# Reshaping a minibinder against cofilin

Target, cofilin: MEYVLLSRSGVAVADASLGAFNDLKLGKKYKFIIFKLNDSKTEIVVEETSTEQDYDAFLEKLPENDCKYAIYDFEYEIGNGEGKRSKIVFFTWSPDTAPIRAKMVYASSKDALRKALNGISTDIQGTDFSEVAYESVLETVSRGAGSH

Starting minibinder: QEPILLTDEEFQKMLKIAQKRKREFREFLQRVPGMSEEEVEEMASRIFGSFAEFLLELYEANERRRARQ

Structure prediction before any mutation:
Amino acid sequence: MEYVLLSRSGVAVADASLGAFNDLKLGKKYKFIIFKLNDSKTEIVVEETSTEQDYDAFLEKLPENDCKYAIYDFEYEIGNGEGKRSKIVFFTWSPDTAPIRAKMVYASSKDALRKALNGISTDIQGTDFSEVAYESVLETVSRGAGSH
Amino acid sequence: QEPILLTDEEFQKMLKIAQKRKREFREFLQRVPGMSEEEVEEMASRIFGSFAEFLLELYEANERRRARQ
Repeated sequence: MEYVLLSRSGVAVADASLGAFNDLKLGKKYKFIIFKLNDSKTEIVVEETSTEQDYDAFLEKLPENDCKYAIYDFEYEIGNGEGKRSKIVFFTWSPDTAPIRAKMVYASSKDALRKALNGISTDIQGTDFSEVAYESVLETVSRGAGSH
Repeated sequence: QEPILLTDEEFQKMLKIAQKRKREFREFLQRVPGMSEEEVEEMASRIFGSFAEFLLELYEANERRRARQ
């Protein structure tokens, strides 16, 4: 069949991207990582890593006119006195004002990155800042916790 | 008459519809007992990713037609 079903499953994940994720997950070295596709859209690479604890510093990395992926080590408090919990949150940032080609490429390429990253507990699809606001993410990560 | 070419707005509308359907499917699957969050996300993301890839193929074909004019 020469109607080629083009698959983005052939997008590669750079070794540096896996390394940065493992440094965040296992080493607690980073608070968040920003990923992007390279110019040829064949490989997912690290754009930036950060240790900044302020969630607004993370939001500032999300451009209004382009797509990104991100990983955030999200800390929140459990209301039963057990202190803080953290969950690794995966973001697909695809704002409405990004070029349509980029939005489709990032949507089809997500699976390649997501499959390579173990231990992600929560996925967030962000098309505007209200969907990735701290309170919105907190609600999502705390939903399904064992506490009531 | 020139053939009617799909616009970027039409592709954006279709992608938004798909994003909404993905969210609805995820919410449905989250109600199924015994399904892990990883299984829910994998199912929803695979379907959405496949549809987005199909839209990209159509977009590229549309761009080739536009370039020939």

Every structure and binding effect described here is computed rather than measured.

## Along the binder's second helix

Q: Binder Leu56 rests on target Met104 and Val105, and binder Tyr59 on target Ile100, Arg101 and Met104. Does Leu56Met/Tyr59Phe make a better or a worse binder?

A: A far worse one is predicted, with no reliable docking. Methionine's flexibility or the missing hydroxyl may unsettle this largely hydrophobic patch.

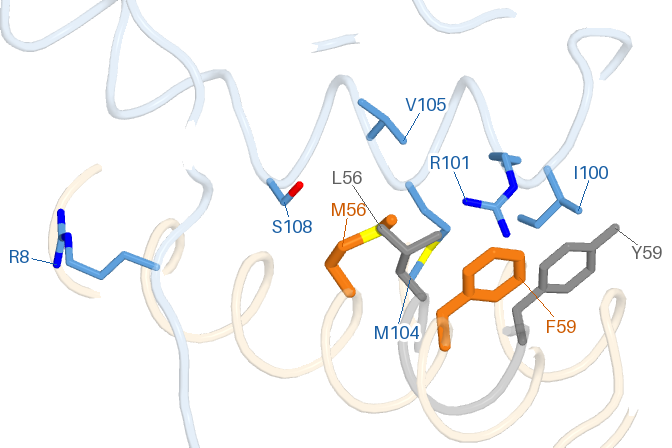
Leu56Met/Tyr59Phe near target Ile100, Arg101, Met104 and Val105, with old side chains gray, new ones orange and target residues blue. These views use one predicted model apiece and draw its polar contacts as dashes; a bond that most other predictions lack is treated as absent in the text.

Q: Binder Glu37 has no steady partner, while Tyr59 covers target Ile100, Arg101 and Met104. Is Glu37Phe/Tyr59Phe better, worse or a tie?

A: Much worse, by prediction, and its placement is uncertain. Both variants so far share Phe59, which casts suspicion on losing the hydroxyl without proving it.

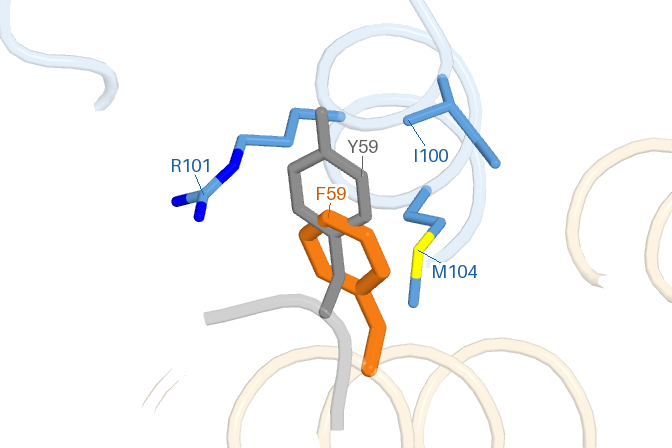
Tyr59Phe beside target Ile100, Arg101 and Met104.

Q: Binder Gly49 grazes target Ala107 and Ser108; binder Glu53 meets target Ser7 and Arg8, hydrogen-bonding to the latter's backbone. True or false: Gly49Trp/Glu53Trp binds less well than the incumbent, the best design so far.

A: True, and the predicted loss is large. No convincing complex forms, perhaps because two bulky rings cannot fit.

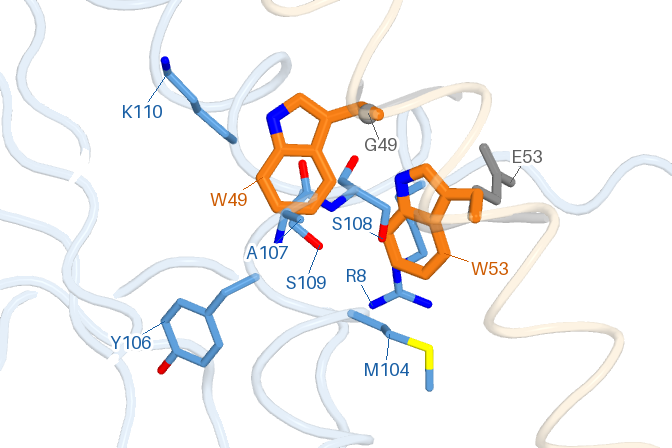
Gly49Trp/Glu53Trp, laid onto the earlier pose, near target Arg8, Ala107 and Ser108.

Q: Binder Glu41 salt-bridges target Lys110 while lying against the like-charged target Asp123, and binder Leu55 touches target Met104. Does Glu41Asp/Leu55His disrupt association?

A: Yes, severely in the model, leaving no dependable pose. Aspartate may fall short of the lysine, and polar histidine may suit methionine poorly.

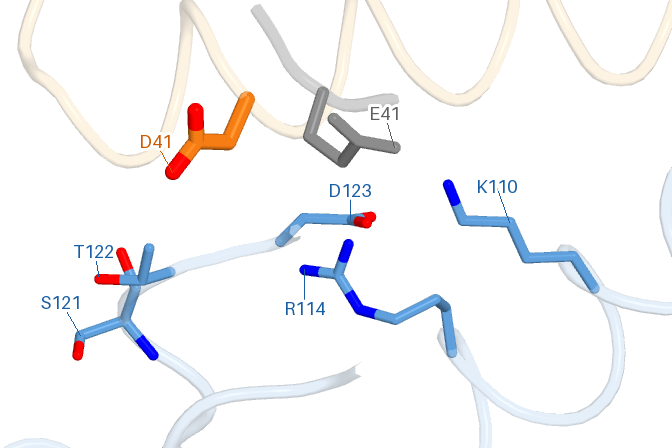
Glu41Asp near target Lys110 and Asp123.

Q: Binder Glu41 pairs with target Lys110, and binder Ala52 sits against target Ala107 and Ser108. After Glu41Leu/Ala52Glu, is binding more or less avid?

A: Less avid, the prediction suggests. The binder shifts: Leu41 meets target Arg114, and Glu52 keeps alanine's partners but approaches target Asp111. The forfeited salt bridge and new repulsion probably outweigh contacts gained by the first helix.

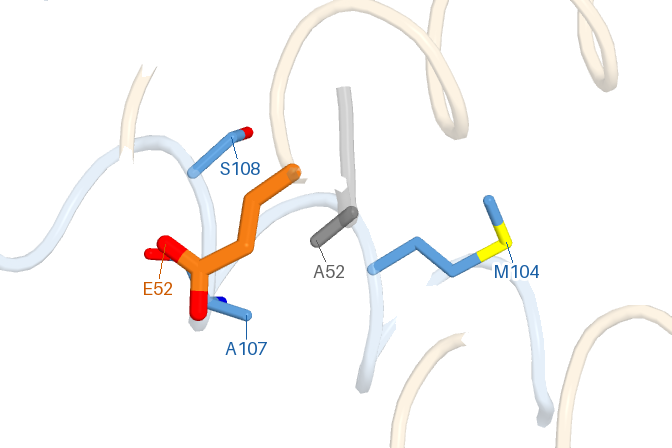
Ala52Glu beside target Met104, Ala107 and Ser108.

Q: Binder Glu57 brushes target Leu6, and binder Tyr59 lies across target Ile100, Arg101 and Met104. Would Glu57Ile/Tyr59Arg be worth keeping?

A: No, predicted binding falls steeply, and no clear pose emerges. Arg59 would replace an aromatic ring with a positive charge beside target Arg101, a plausible culprit.

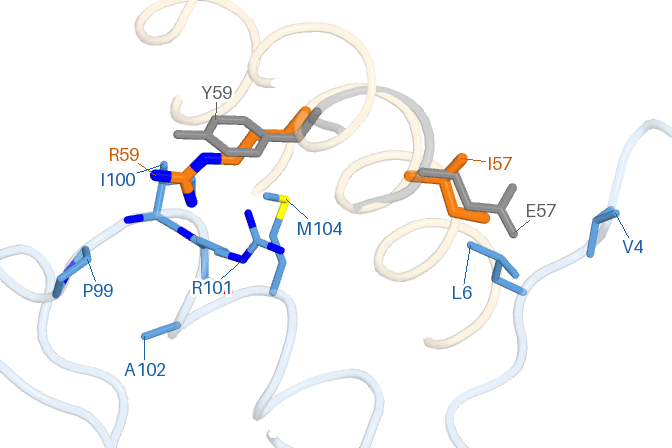
Glu57Ile/Tyr59Arg, laid onto the earlier pose, near target Leu6, Ile100, Arg101 and Met104.

Q: Binder Asp8 touches target Ile100, and binder Leu56 touches target Met104 and Val105. Does Asp8Tyr/Leu56Val make a better or a worse binder?

A: A much worse one is expected, without a trustworthy placement. Valine is shorter and less comfortable in helices than leucine, though bulky Tyr8 could also be responsible.

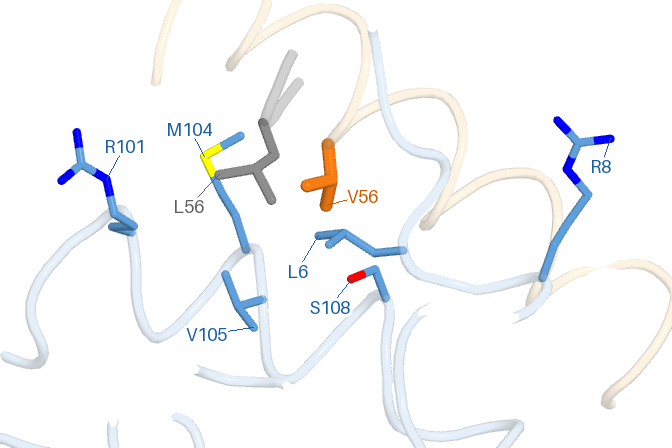
Leu56Val beside target Arg101, Met104 and Val105.

Q: Binder Glu53 contacts target Ser7 and Arg8, and binder Glu60 salt-bridges target Arg101. How would you tag Glu53Ala/Glu60Asp: better, worse or tie?

A: Better, by prediction, so it becomes the incumbent. Ala53 gives up the hydrogen bond and only skims target Ser7 and Ser108, while Asp60 keeps the salt bridge. Binder Leu15 gains target Met104, and binder Leu56 gains target Arg101. Shorter side chains may let the helices settle more snugly, but neither swap can be credited alone.

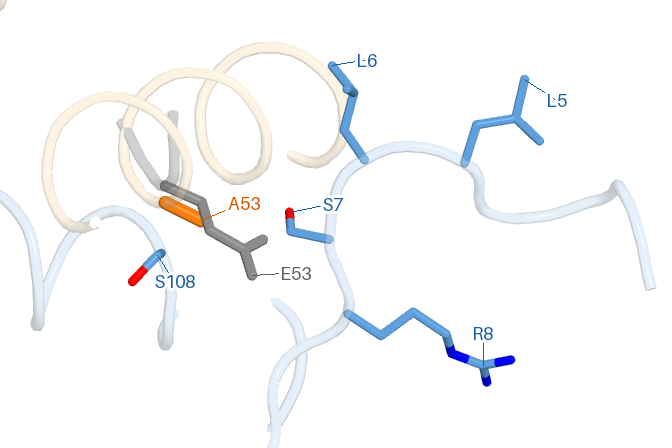
Glu53Ala near target Ser7, Arg8 and Ser108.

## Facing target Ala107 and Ser108

Q: Binder Ala52 nestles against target Ala107 and Ser108, and binder Asp60 pairs with target Arg101. True or false: Ala52Leu/Asp60Leu binds less well than the incumbent.

A: True, by a wide predicted margin. Leu52 keeps both partners, but Leu60 loses the salt bridge and the binder moves, pulling its Phe11 and Leu15 off target Ile100. Crowding and the missing charge may both contribute.

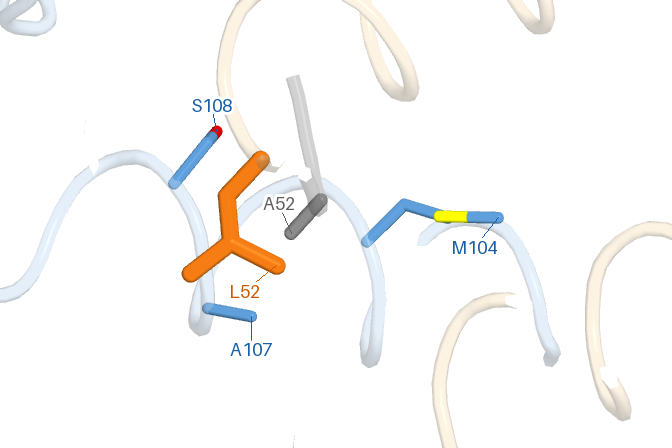
Ala52Leu beside target Met104, Ala107 and Ser108.

Q: Binder Phe48 and Ala52 both touch target Ala107, and Ala52 also meets target Ser108. Does Phe48Ile/Ala52Lys disrupt association?

A: Yes, heavily in the prediction, with no credible docking. Isoleucine removes a broad ring, while lysine puts a long, charged chain into what seems a tight space.

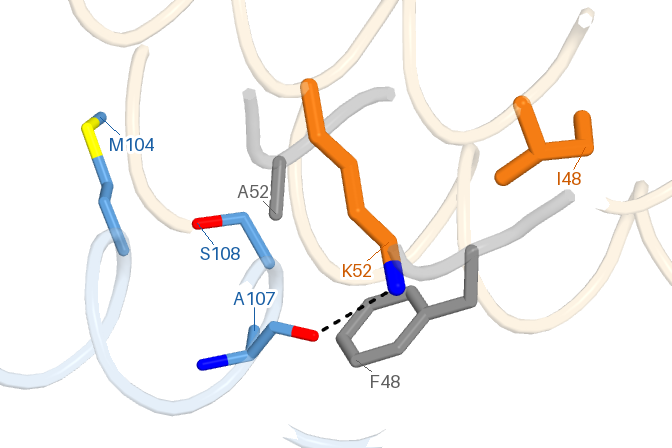
Phe48Ile/Ala52Lys near target Met104, Ala107 and Ser108.

Q: Binder Lys16 salt-bridges target Asp96, and binder Ala52 touches target Ala107 and Ser108. After Lys16Leu/Ala52Gly, is binding more or less avid?

A: Far less avid, as modelled, and the pose is unresolved. Leucine cannot pair with the aspartate, and glycine removes a packing methyl group and may loosen the helix.

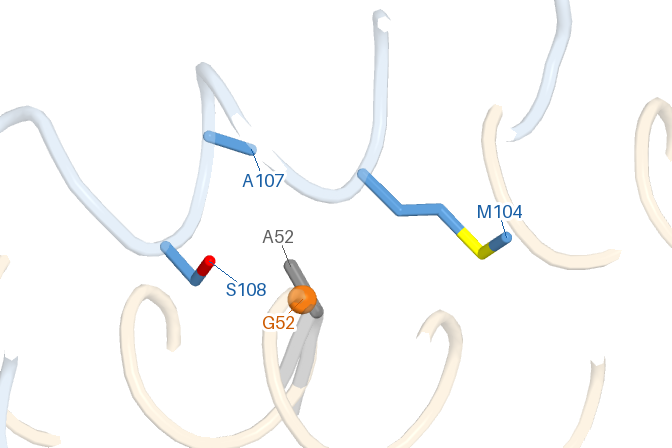
Ala52Gly, laid onto the earlier pose, near target Met104, Ala107 and Ser108.

Q: With binder Ala52 on target Ala107 and Ser108, and binder Asp60 bridging to target Arg101, would Ala52Ile/Asp60Glu be worth adopting?

A: No, computed binding declines sharply. Glu60 retains the bridge and Ile52 adds target Met104, yet binder Ser45, Phe48 and Leu55 lose their holds on target Lys110, Ala107 and Met104, respectively. Branched isoleucine probably props the helix away, although undoing Asp60 may also cost something.

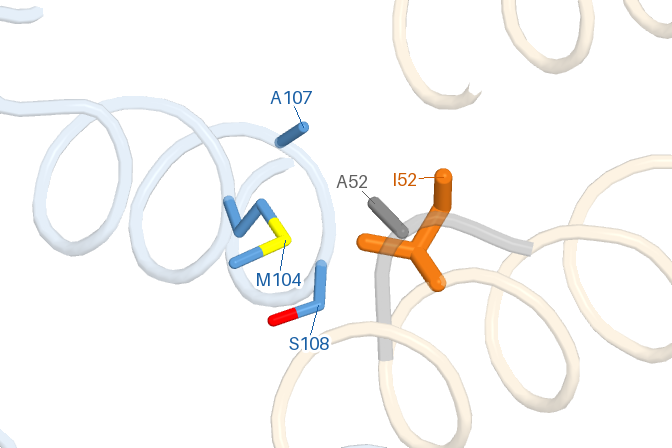
Ala52Ile beside target Met104, Ala107 and Ser108.

## Around target Ile100 and Lys103

Q: Binder Gln12 touches target Ile100 and hydrogen-bonds to target Lys103; binder Tyr59 covers target Ile100, Arg101 and Met104. Is Gln12Tyr/Tyr59Gly a better or a worse binder?

A: Far worse, in the prediction, with no settled pose. Glycine strips away a broad packing surface, and tyrosine may not reproduce glutamine's hydrogen bond.

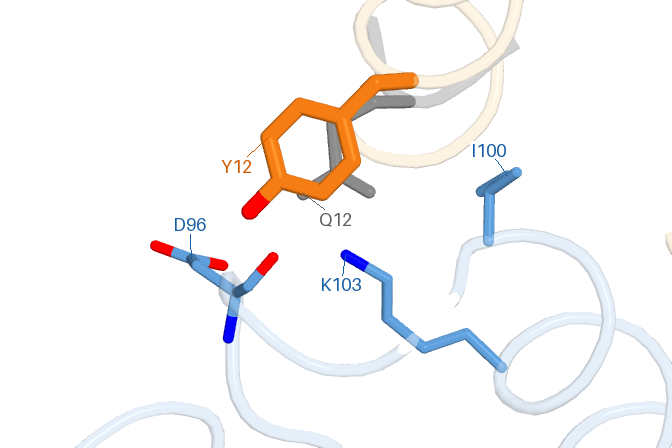
Gln12Tyr, laid onto the earlier pose, near target Asp96, Ile100 and Lys103.

Q: Binder Leu15 lies against target Ile100, Lys103 and Met104, while binder Ile17 has no lasting contact. Is Leu15Phe/Ile17Ala better, worse or a tie?

A: Better, as computed, and it takes over as the incumbent. Phe15 keeps those partners and reaches target Ala107, while Ala17 stays off the interface. Binder Gln12 gains a hydrogen bond to the backbone of target Ala98, though binder Phe11 leaves target Ile100 and Met104. The wider ring probably covers this nonpolar surface more fully, but the swaps are not tested separately.

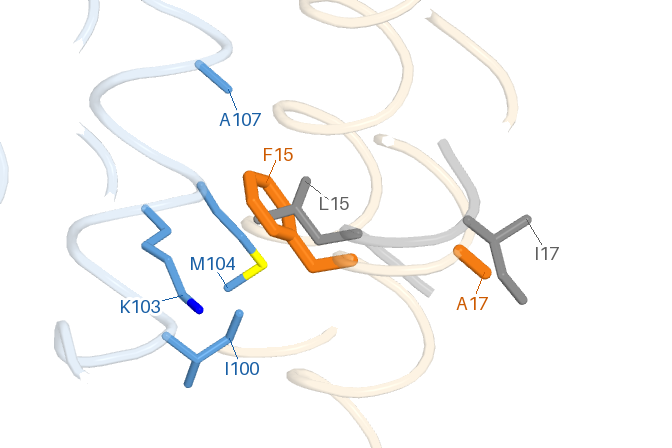
Leu15Phe/Ile17Ala with target Ile100, Lys103, Met104 and Ala107.

## The rim of the interface

Q: Neither binder Phe25 nor binder Arg46 steadily touches the target. True or false: Phe25Arg/Arg46Glu binds less well than the incumbent.

A: False; it is predicted to bind about as well, and the incumbent stays. Arg25 finds no partner, while Glu46 salt-bridges target Arg8. That gain may be offset as binder Gln12 loses target Ala98 and binder Leu56 loses target Met104.

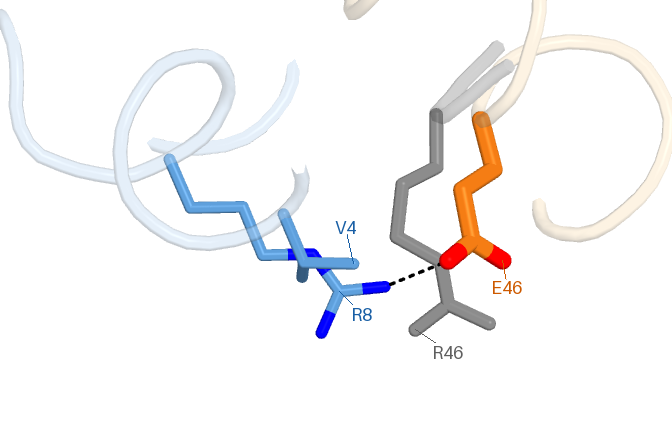
Arg46Glu near target Val4 and Arg8.

Q: Binder Arg46 and Ser50 both lack stable target contacts. Does Arg46Glu/Ser50Gly disrupt association?

A: No, modelled association is essentially unaffected, and the incumbent remains. Glu46 only brushes target Asp111, and Gly50 target Leu5, probably too lightly to matter.

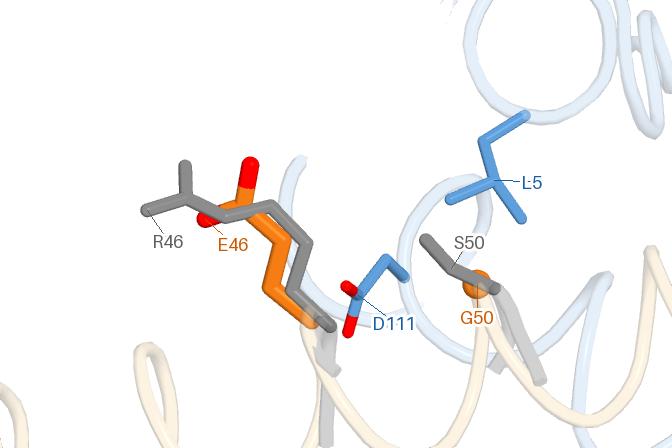
Arg46Glu/Ser50Gly near target Leu5 and Asp111.

Q: Binder Arg21, like Arg46, makes no regular target contact. After Arg21Met/Arg46Glu, is binding more or less avid?

A: Apparently neither; predicted binding looks unchanged, and the swaps are not kept. Met21 stays clear, while Glu46 touches target Arg8 and forms a backbone hydrogen bond with it. Glu46's contacts differ in each variant, suggesting an exposed, mobile position that contributes little.

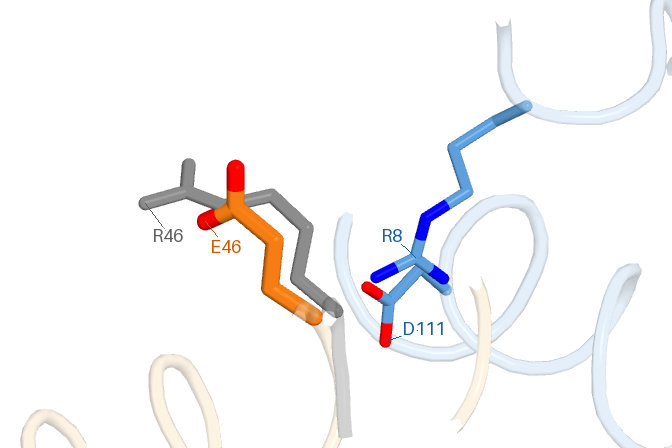
Arg46Glu near target Arg8 and Asp111.

## What cofilin wants from a binder

The best design carries Leu15Phe/Ile17Ala/Glu53Ala/Glu60Asp. It has a confidently modelled interface and is predicted to bind far better than the start.

Final sequence: QEPILLTDEEFQKMFKAAQKRKREFREFLQRVPGMSEEEVEEMASRIFGSFAAFLLELYDANERRRARQ

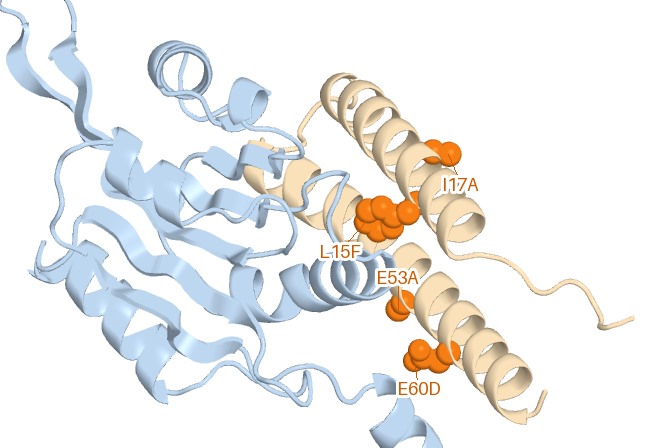
The final complex, with the target pale blue, the binder pale orange and side chains that differ from the start as orange spheres.

The predictions favor hydrophobic cover over the target helix running from Ile100 to Ser108, supplied by binder Phe15, Phe48, Leu55, Leu56 and Tyr59. They favor small side chains nearby, with alanine at binder positions 52 and 53. Every variant replacing Ala52, Leu56 or Tyr59 fares worse, though each carries a second swap, so individual preferences remain inferences.

Around this core, the favored design keeps complementary polar groups: binder Asp60 for target Arg101, binder Lys16 for target Asp96, binder Gln12 for target Lys103 and the Ala98 backbone, and binder Glu41 and Ser45 for target Lys110.

The predictions argue against bulk, charge or glycine at binder position 52, large rings at 49 and 53 together, trimming the hydrophobic core, and removing established salt bridges. Binder positions 21, 25, 46 and 50 tolerate the swaps tried, but new contacts at the rim bring no predicted gain.